# Antibody Fv changes at the PhiH1 repressor interface

## The starting design

The target is the PhiH1 repressor, modelled with this sequence: MRLSGSWQSVWDDRILEWMRENEGTGTPKEVHDSGLVRVSRTQVGRRMKKLAENGLLTHVGNGAYVITDEGKAYLDEEYDAEEGVYINGSGPTEPSTSADAETNDV

The starting binder is an antibody Fv: VH: QVQLVQSGAEVRKPGASVTVSCKTSGYTFTESLIVWVRQAPGQGLEWMGVINLDKGYSYFAQKFKGRVTLTRDTSTSTVFMELSSLRSDDTAIYYCARDLRIKESGSFTEALDFWGQGTLVTVSS VL: DIVMTQSPLSLPVTPGEAASISCRSSQSLVNDDGLNVLDWYLQKPGQSPQLLIYLASNRYTGVPHRFSGSGSGTEFTLKISRVEAEDVGVYYCMQSFSGGTFGQGTKVEIK

Predicted complex (target, then binder):
């Protein structure tokens, strides 16, 4: 079961699924024209903006969005959209320039 | 002053790939988008795609998905457009253009205020 | 993709005459902020395109006041109050509401 946020609507998962299947990119027009959601293009745009505000999408420009690693993880039940955190070791491996292991902090 | 300077003309055979570079100067590289536009001989302008230079995300017109790749090198303030599986109807002048951007929280103004000089790519057998 | 349709495609004018170019989109270009995401460009012979008007009606810096843009939703107009010889070229509208699309272009020339 996906861990959805209280801020989500029922259409958000369909939007994210379409985005992932469309090479990770899309506009509200493209999502609306797909026929996967039964709300106006304007409302699709508002949902995609809300998804971006919550880190599951990110805006490119020209009305276009990209699904983030967090958005993909949410769909795969690896990210908690309410708490905004990965579930137990699911997070991406970030490149590190930090010497954290060398600091001897414990 | 803002400048976009593109690499020189290219000749390719069908089936090859080409890369056109666009070096920017006179502004903070990561604060803009770069749009790529082409123009076949005697034809109108055709929008190809856009790259967000902060994180490198791109979006493409449906016609070019799967054949075009946009990348950037932040250290040299340069954007690269690669077009693969070339056909004779890809013969065109290729432009990069800076997308004018309002520097406010998520505010969005999409206008191509500075253009490169264009790069002719010729695809012939 | 959003289809952009310009008319006329060819516009011969006498110097000093007014010119009007229309641009029609297949759907509304009004974004959530109420802005019309449509621009106008001029490509003079042998040159790269140059921005004239952004967000339907805003004149870009340095663009002469004889150029004006108007319209909303799906219908947009570029007007040149008194055409000069330097205004010769091809005029394009472009939407950036969803990706990008140029109109076919309107060639303005002196007759």
């Amino acid at each position: 079961m996906r861990l959805s946020g209280s801020w989500q609507s029922v259409w958000d998962d369909r939007i994210l699924e379409w985005m992932r299947e469309n090479e990770g990119t899309g506009t509200p027009k493209e999502v609306h024209d797909s026929g996967l959601v039964r709300v106006s293009r304007t409302q699709v745009g508002r949902r995609m903006k809300k998804l971006a505000e919550n880190g599951l999408l990110t805006h490119v420009g020209n009305g276009a969005y990209v699904i983030t690693d967090e958005g993909k993880a949410y769909l795969d039940e690896e990210y908690d959209a309410e708490e905004g955190v990965y579930i137990n070791g699911s997070g991406p491996t970030e490149p590190s320039t930090s010497a954290d292991a060398e600091t001897n902090d414990v | 002053q803002v400048q976009l300077v593109q690499s020189g003309a290219e000749v390719r055979k069908p089936g090859a790939s080409v890369t056109v570079s666009c070096k920017t100067s006179g502004y903070t590289f990561t604060e803009s988008l770069i749009v790529w536009v082409r123009q076949a001989p005697g034809q109108g302008l055709e929008w190809m795609g856009v790259i967000n230079l902060d994180k490198g995300y791109s979006y493409f017109a449906q016609k070019f998905k799967g054949r075009v790749t946009l990348t950037r090198d932040t250290s040299t303030s340069t954007v690269f457009m690669e077009l693969s599986s070339l056909r004779s109807d890809d013969t065109a002048i290729y432009y990069c253009a800076r997308d004018l951007r309002i520097k406010e929280s998520g505010s969005f103004t999409e206008a191509l205020d500075f253009w490169g000089q264009g790069t002719l790519v010729t695809v012939s057998s | 993709d959003i289809v952009m349709t310009q008319s006329p495609l060819s516009l011969p004018v006498t110097p000093g005459e007014a010119a009007s170019i229309s641009c029609r989109s297949s759907q509304s270009l009004v974004n959530d902020d109420g802005l019309n995401v449509l621009d106008w460009y001029l490509q003079k012979p042998g040159q790269s395109p140059q921005l004239l008007i952004y967000l339907a009606s805003n004149r870009y810096t340095g663009v002469p006041h004889r150029f004006s843009g108007s319209g909303s939703g799906t219908e947009f107009t570029l007007k040149i109050s008194r055409v000069e010889a330097e205004d010769v070229g091809v005029y394009y509208c472009m939407q950036s509401f969803s990706g990008g699309t140029f109109g076919q272009g309107t060639k303005v020339e002196i007759k």

Residues are numbered sequentially along each chain, not by an antibody scheme. All structures and effects described here come from computational prediction, not from experiment.

The two chains meet over the target's Asn62 loop, which touches heavy Trp47 and Glu110 and light Ser96 and Gly99. In CDR-H2, heavy Asn52 hydrogen bonds to the backbone of target Val60, and heavy Tyr57 rests on target Thr58 and Val66. Heavy Tyr59 lies across target Gly26, Thr27, Glu30 and Ala64, hydrogen bonding to the glutamate. The light chain also reaches target Thr27 and the helical residues Lys29 and Arg41. This design is the current lead at the outset.

## CDR-H2 and the surrounding loops

Heavy Y59W, the first candidate, gives a large predicted loss. Tryptophan is bulkier than tyrosine and lacks the hydroxyl suited to target Glu30, which may matter here. The complex has no reliable placement, so the new contacts are unknown.

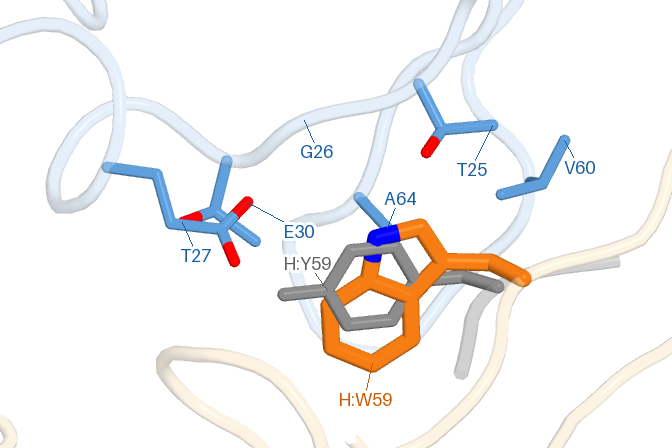
Heavy Y59W near target Thr27, Glu30 and Ala64, with the old side chain in gray, the new one in orange and target residues in blue. Throughout, dashed lines are the polar contacts of just the one model drawn; a bond that most other predictions lack is treated as absent in the text.

Combining heavy Y59I with light D32S and S96F also brings a large predicted loss. Isoleucine offers target Glu30 no hydrogen bond, and phenylalanine adds bulk beside target Asn62, while light Asp32 only grazes target Thr42 and Arg46 to begin with. The pose is uncertain, and the changes cannot be separated.

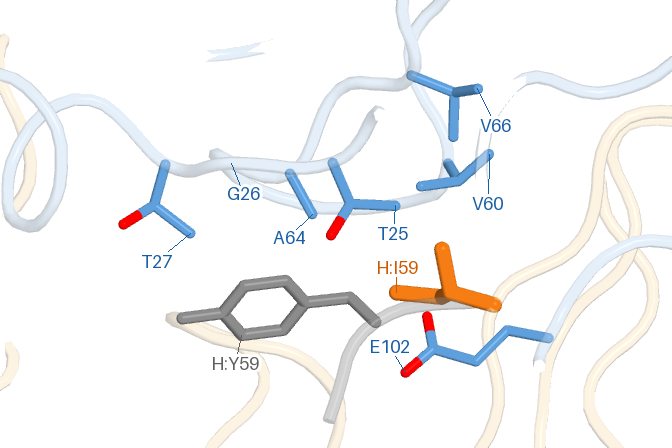
Heavy Y59I near target Thr27, Val60 and Ala64.

For heavy F108H with light Q27G and G100V, the predicted loss is again large. Of the original residues, only light Gln27 holds the target steadily, lying against Lys29 and hydrogen bonding to Arg41. Glycine removes that side chain, but without a dependable model, altered loop shape is just as plausible a cause.

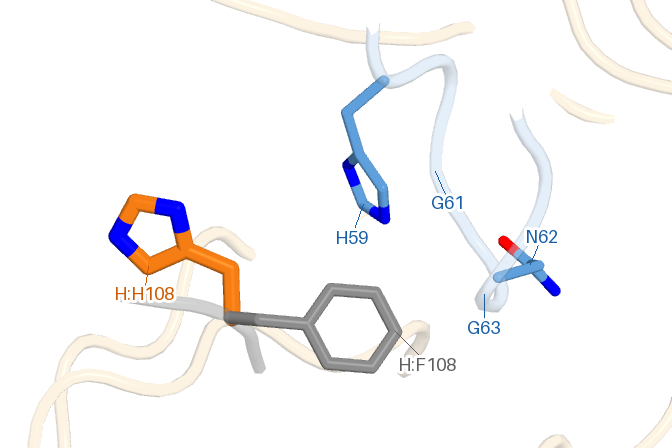
Heavy F108H, overlaid on the earlier design's pose, near target His59, Gly61 and Asn62.

Heavy Y57H and F108Y together with light S98A produce a large predicted loss. The candidate shrinks the ring over target Thr58 and Val66 and deletes the serine hydroxyl that bonds to target Thr27. It settles into no clear pose, leaving each change's share unresolved.

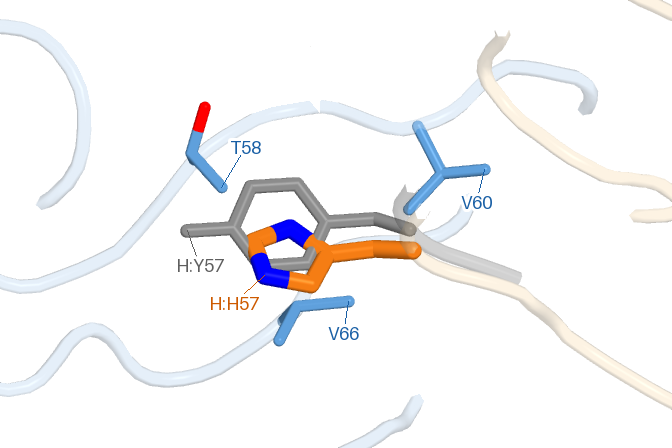
Heavy Y57H, overlaid on the earlier design's pose, near target Thr58, Val60 and Val66.

## The light-chain loops and heavy position 59

Light S28G with F97N yields a predicted gain. Light Ser28 barely reaches target Arg41, whereas the glycine forms a backbone hydrogen bond to it. Light Asn97 gives up the phenylalanine's packing on that arginine and only brushes target Asn62 and Gly63, while heavy Glu110 adds a hydrogen bond to Asn62. A more flexible CDR-L1 may present its backbone better, though neither change is tested alone. This candidate becomes the current lead.

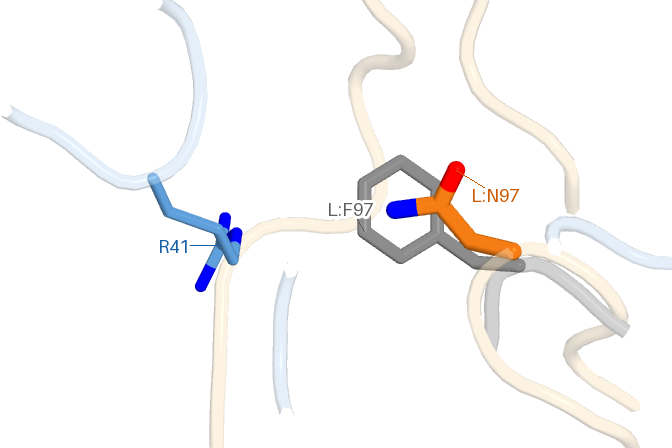
Light F97N beside target Arg41.

Light D32E with S98A leaves the prediction essentially unchanged. Where the aspartate touches target Gly45, the longer glutamate also reaches Arg46 and Lys49 and hydrogen bonds to Tyr65. Light Ala98 stays against target Lys29 but loses both the hydrogen bond and the packing with Thr27. The effects may cancel, and the current lead stays.

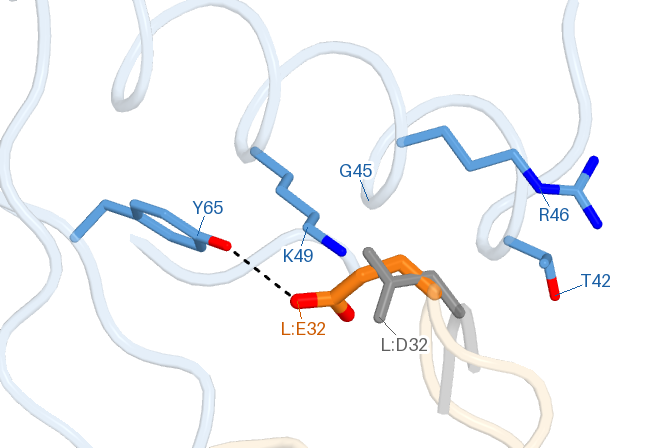
Light D32E near target Gly45, Arg46, Lys49 and Tyr65.

A large predicted loss follows heavy Y59Q and D99S with light S98T. All three positions hydrogen bond to the target in the current lead, to Glu30, Asn62 and Thr27 respectively. The replacements remain polar but differ in reach or shape, and the model cannot place the complex well enough to show which matters.

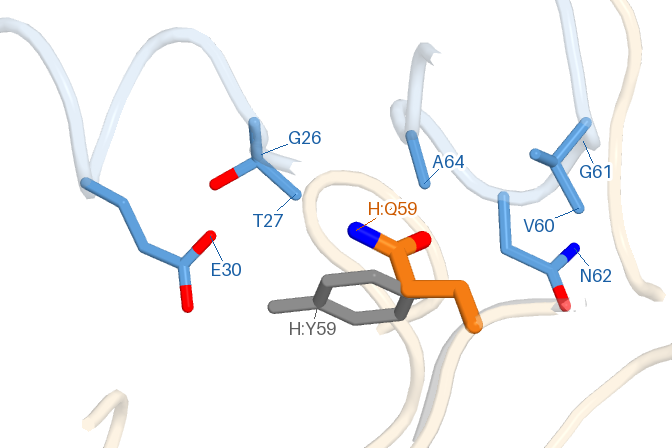
Heavy Y59Q, overlaid on the earlier design's pose, near target Thr27, Glu30 and Ala64.

Heavy Y59N alone gives a large predicted loss, with no trustworthy pose. Asparagine can donate a hydrogen bond, but is probably too short to cover target Thr27 and Ala64 while reaching Glu30. Polarity alone does not appear to replace the tyrosine.

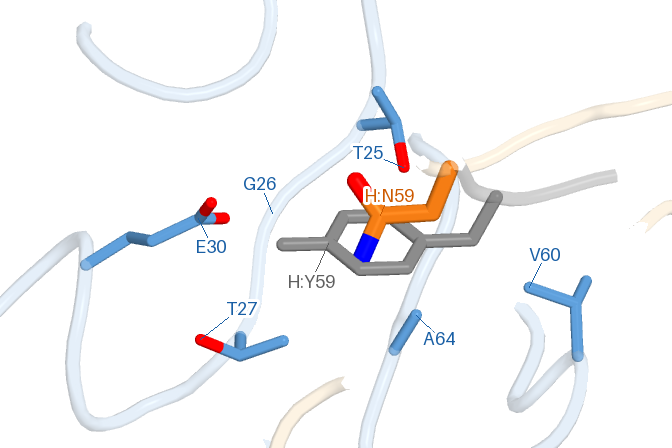
Heavy Y59N near target Thr27, Glu30 and Ala64.

Light S96P makes no appreciable predicted difference. The serine's packing against target Asn62 gives way to a backbone hydrogen bond, but nearby light Ser98 loses its hold on target Thr27. Proline may reshape CDR-L3 so that one contact is traded for another, and it is not carried forward.

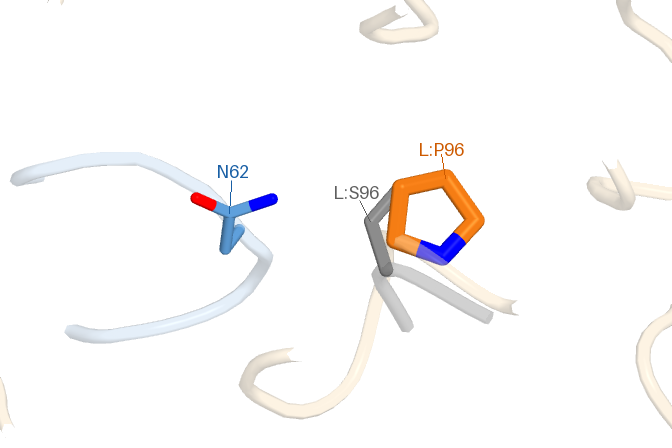
Light S96P beside target Asn62.

On its own, light D32E brings a predicted gain and joins the current lead. The glutamate keeps the contact with target Gly45 and extends to Arg46, a basic neighbour suited to a longer acidic side chain. Light Val30 gains a backbone hydrogen bond to target Arg41, although heavy Lys65 loses a salt bridge with target Glu30. Since the same change is neutral alongside light S98A, removing that serine's hydroxyl appears to carry a cost.

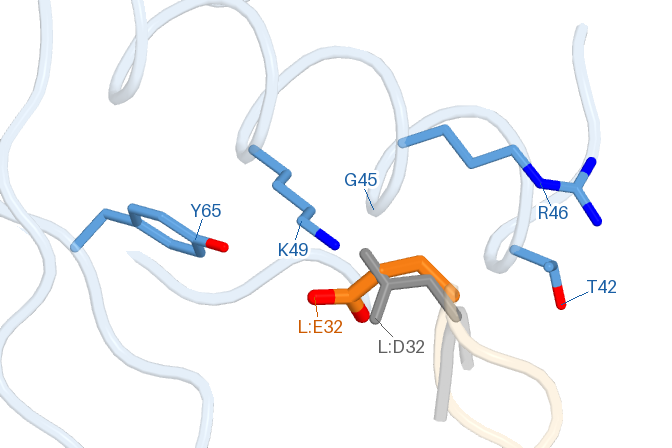
Light D32E near target Thr42, Gly45, Arg46 and Lys49.

Heavy Y59W with light L29I and D33F results in a predicted loss. Here heavy Trp59 retains the tyrosine's contacts, including the hydrogen bond to target Glu30, so tryptophan can fit in this background. Light position 29 has no steady contact either way, while light Phe33 replaces a salt bridge to target Lys49 with packing alone. Light Glu32 shifts from target Arg46 toward Lys49 and Tyr65, and light Val30 releases target Arg41. The missing charge pair is a plausible contributor, but is not isolated.

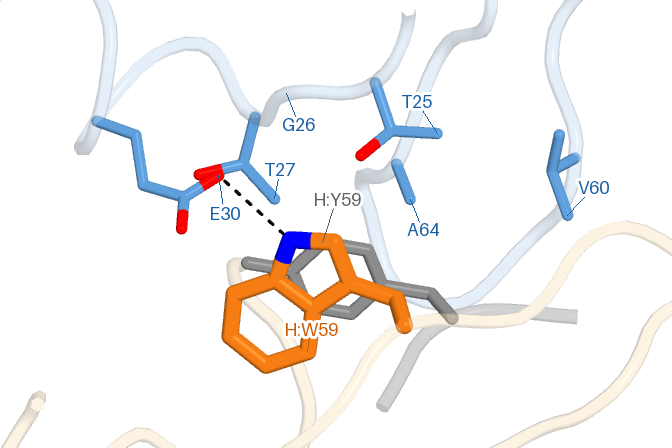
Heavy Y59W near target Gly26, Thr27, Glu30 and Ala64.

## The heavy chain along target Thr58 to Asn62

Heavy L33H and V50Q with light S96Y cause a large predicted loss. Heavy His33 leaves the leucine's contact with target Gly61 and bonds to the backbone of Val60, a residue heavy Gln50 also presses against. Light Tyr96 touches target Asn62 and makes a backbone hydrogen bond to it. Despite further new bonds, heavy Asn52 loses its bond to target Val60, and heavy Trp47 and Asp99 lose their contacts with target Asn62. The larger side chains may crowd this central region and displace existing partners.

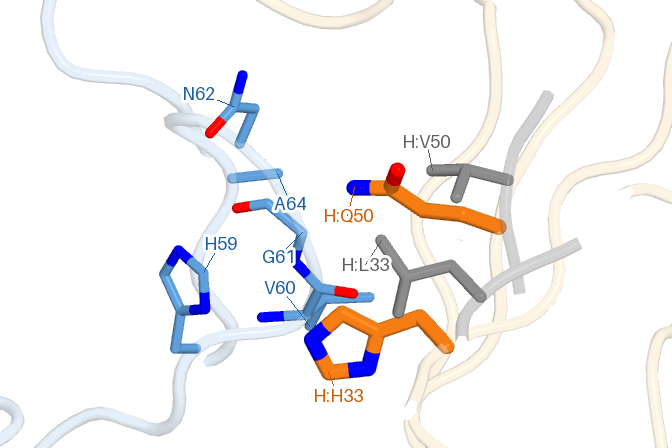
Heavy L33H and V50Q near target Val60, Gly61 and Asn62.

With heavy D54E, Y57H and D99N, the result is a predicted gain, and all three enter the current lead. Heavy His57 covers target Thr58 and Val66 as tyrosine does, and heavy position 54 remains without steady contact. Heavy Asn99 drops the aspartate's hydrogen bond to target Asn62. Around that target residue, heavy Val50 and Glu110 gain packing and light Gly99 gains a backbone hydrogen bond, while light Ser96 loses contact and heavy Glu110 gives up a hydrogen bond and its contact with target Gly61. The loop may be seated better, but the contacts do not single out a cause.

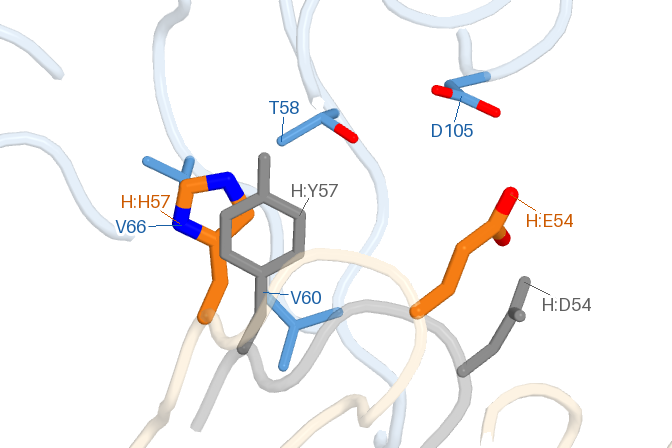
Heavy Y57H and D54E, with target Thr58, Val60, Val66 and Asp105.

Heavy V50P with light L29F gives a large predicted loss. Heavy position 50 moves from target Asn62 to Val60 and Gly61, and light position 29 loses its faint contact with target Arg41. Although some neighbours find new contacts, heavy Asn52 again loses its bond to target Val60, and heavy Tyr59 no longer packs on target Glu30. Proline may distort the strand leading into CDR-H2, though the phenylalanine could also contribute.

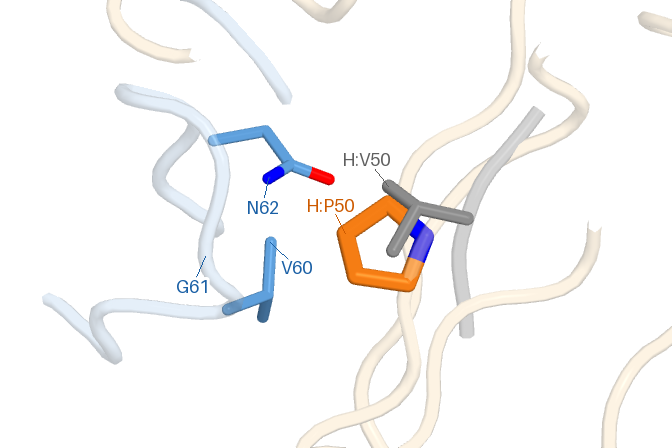
Heavy V50P near target Val60, Gly61 and Asn62.

## What the target favors

The best design carries heavy D54E, Y57H and D99N and light S28G, D32E and F97N. It shows a large predicted gain over the start, with a confidently modelled interface.

Its sequence is: VH: QVQLVQSGAEVRKPGASVTVSCKTSGYTFTESLIVWVRQAPGQGLEWMGVINLEKGHSYFAQKFKGRVTLTRDTSTSTVFMELSSLRSDDTAIYYCARNLRIKESGSFTEALDFWGQGTLVTVSS VL: DIVMTQSPLSLPVTPGEAASISCRSSQGLVNEDGLNVLDWYLQKPGQSPQLLIYLASNRYTGVPHRFSGSGSGTEFTLKISRVEAEDVGVYYCMQSNSGGTFGQGTKVEIK

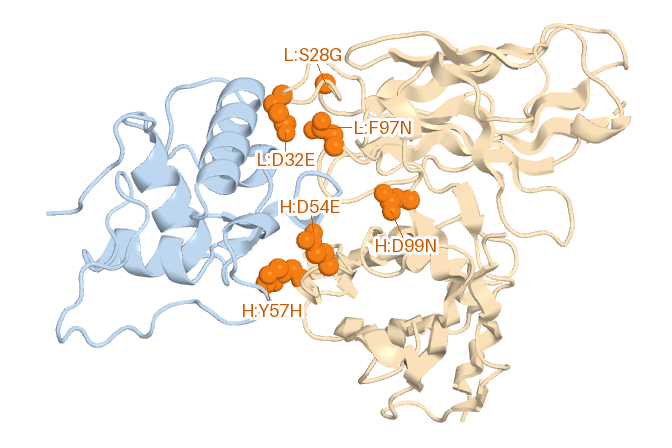
The final complex, with the target in pale blue, the binder in pale orange and side chains that differ from the start as orange spheres.

On the heavy chain, the predictions favor tyrosine at position 59, spanning target Thr27 and Ala64 and bonding to Glu30. Every candidate replacing it scores below the lead it came from. They also favor keeping heavy Asn52 bonded to target Val60, with the nonpolar heavy Leu33, Trp47 and Val50 against target Gly61 and Asn62. The backbone of that loop also takes hydrogen bonds from heavy Glu110 and light Gly99. Either histidine or tyrosine at heavy 57 can cover target Thr58 and Val66.

On the light chain, the target's basic helix is predicted to suit polar and acidic partners. Target Arg41 bonds to the backbones of light Gly28 and Val30 and, in the final model, to light Asn97. Light Glu32 reaches target Arg46 and Lys49, light Asp33 pairs with that lysine, and light Ser98 bonds to target Thr27.

The predictions argue against smaller residues at heavy 59 and against losing the hydroxyl at light 98. Less certainly, since these changes come only in combinations, they disfavor removing the charge at light 33, adding aromatic bulk at light 96, and placing glutamine or proline at heavy 50.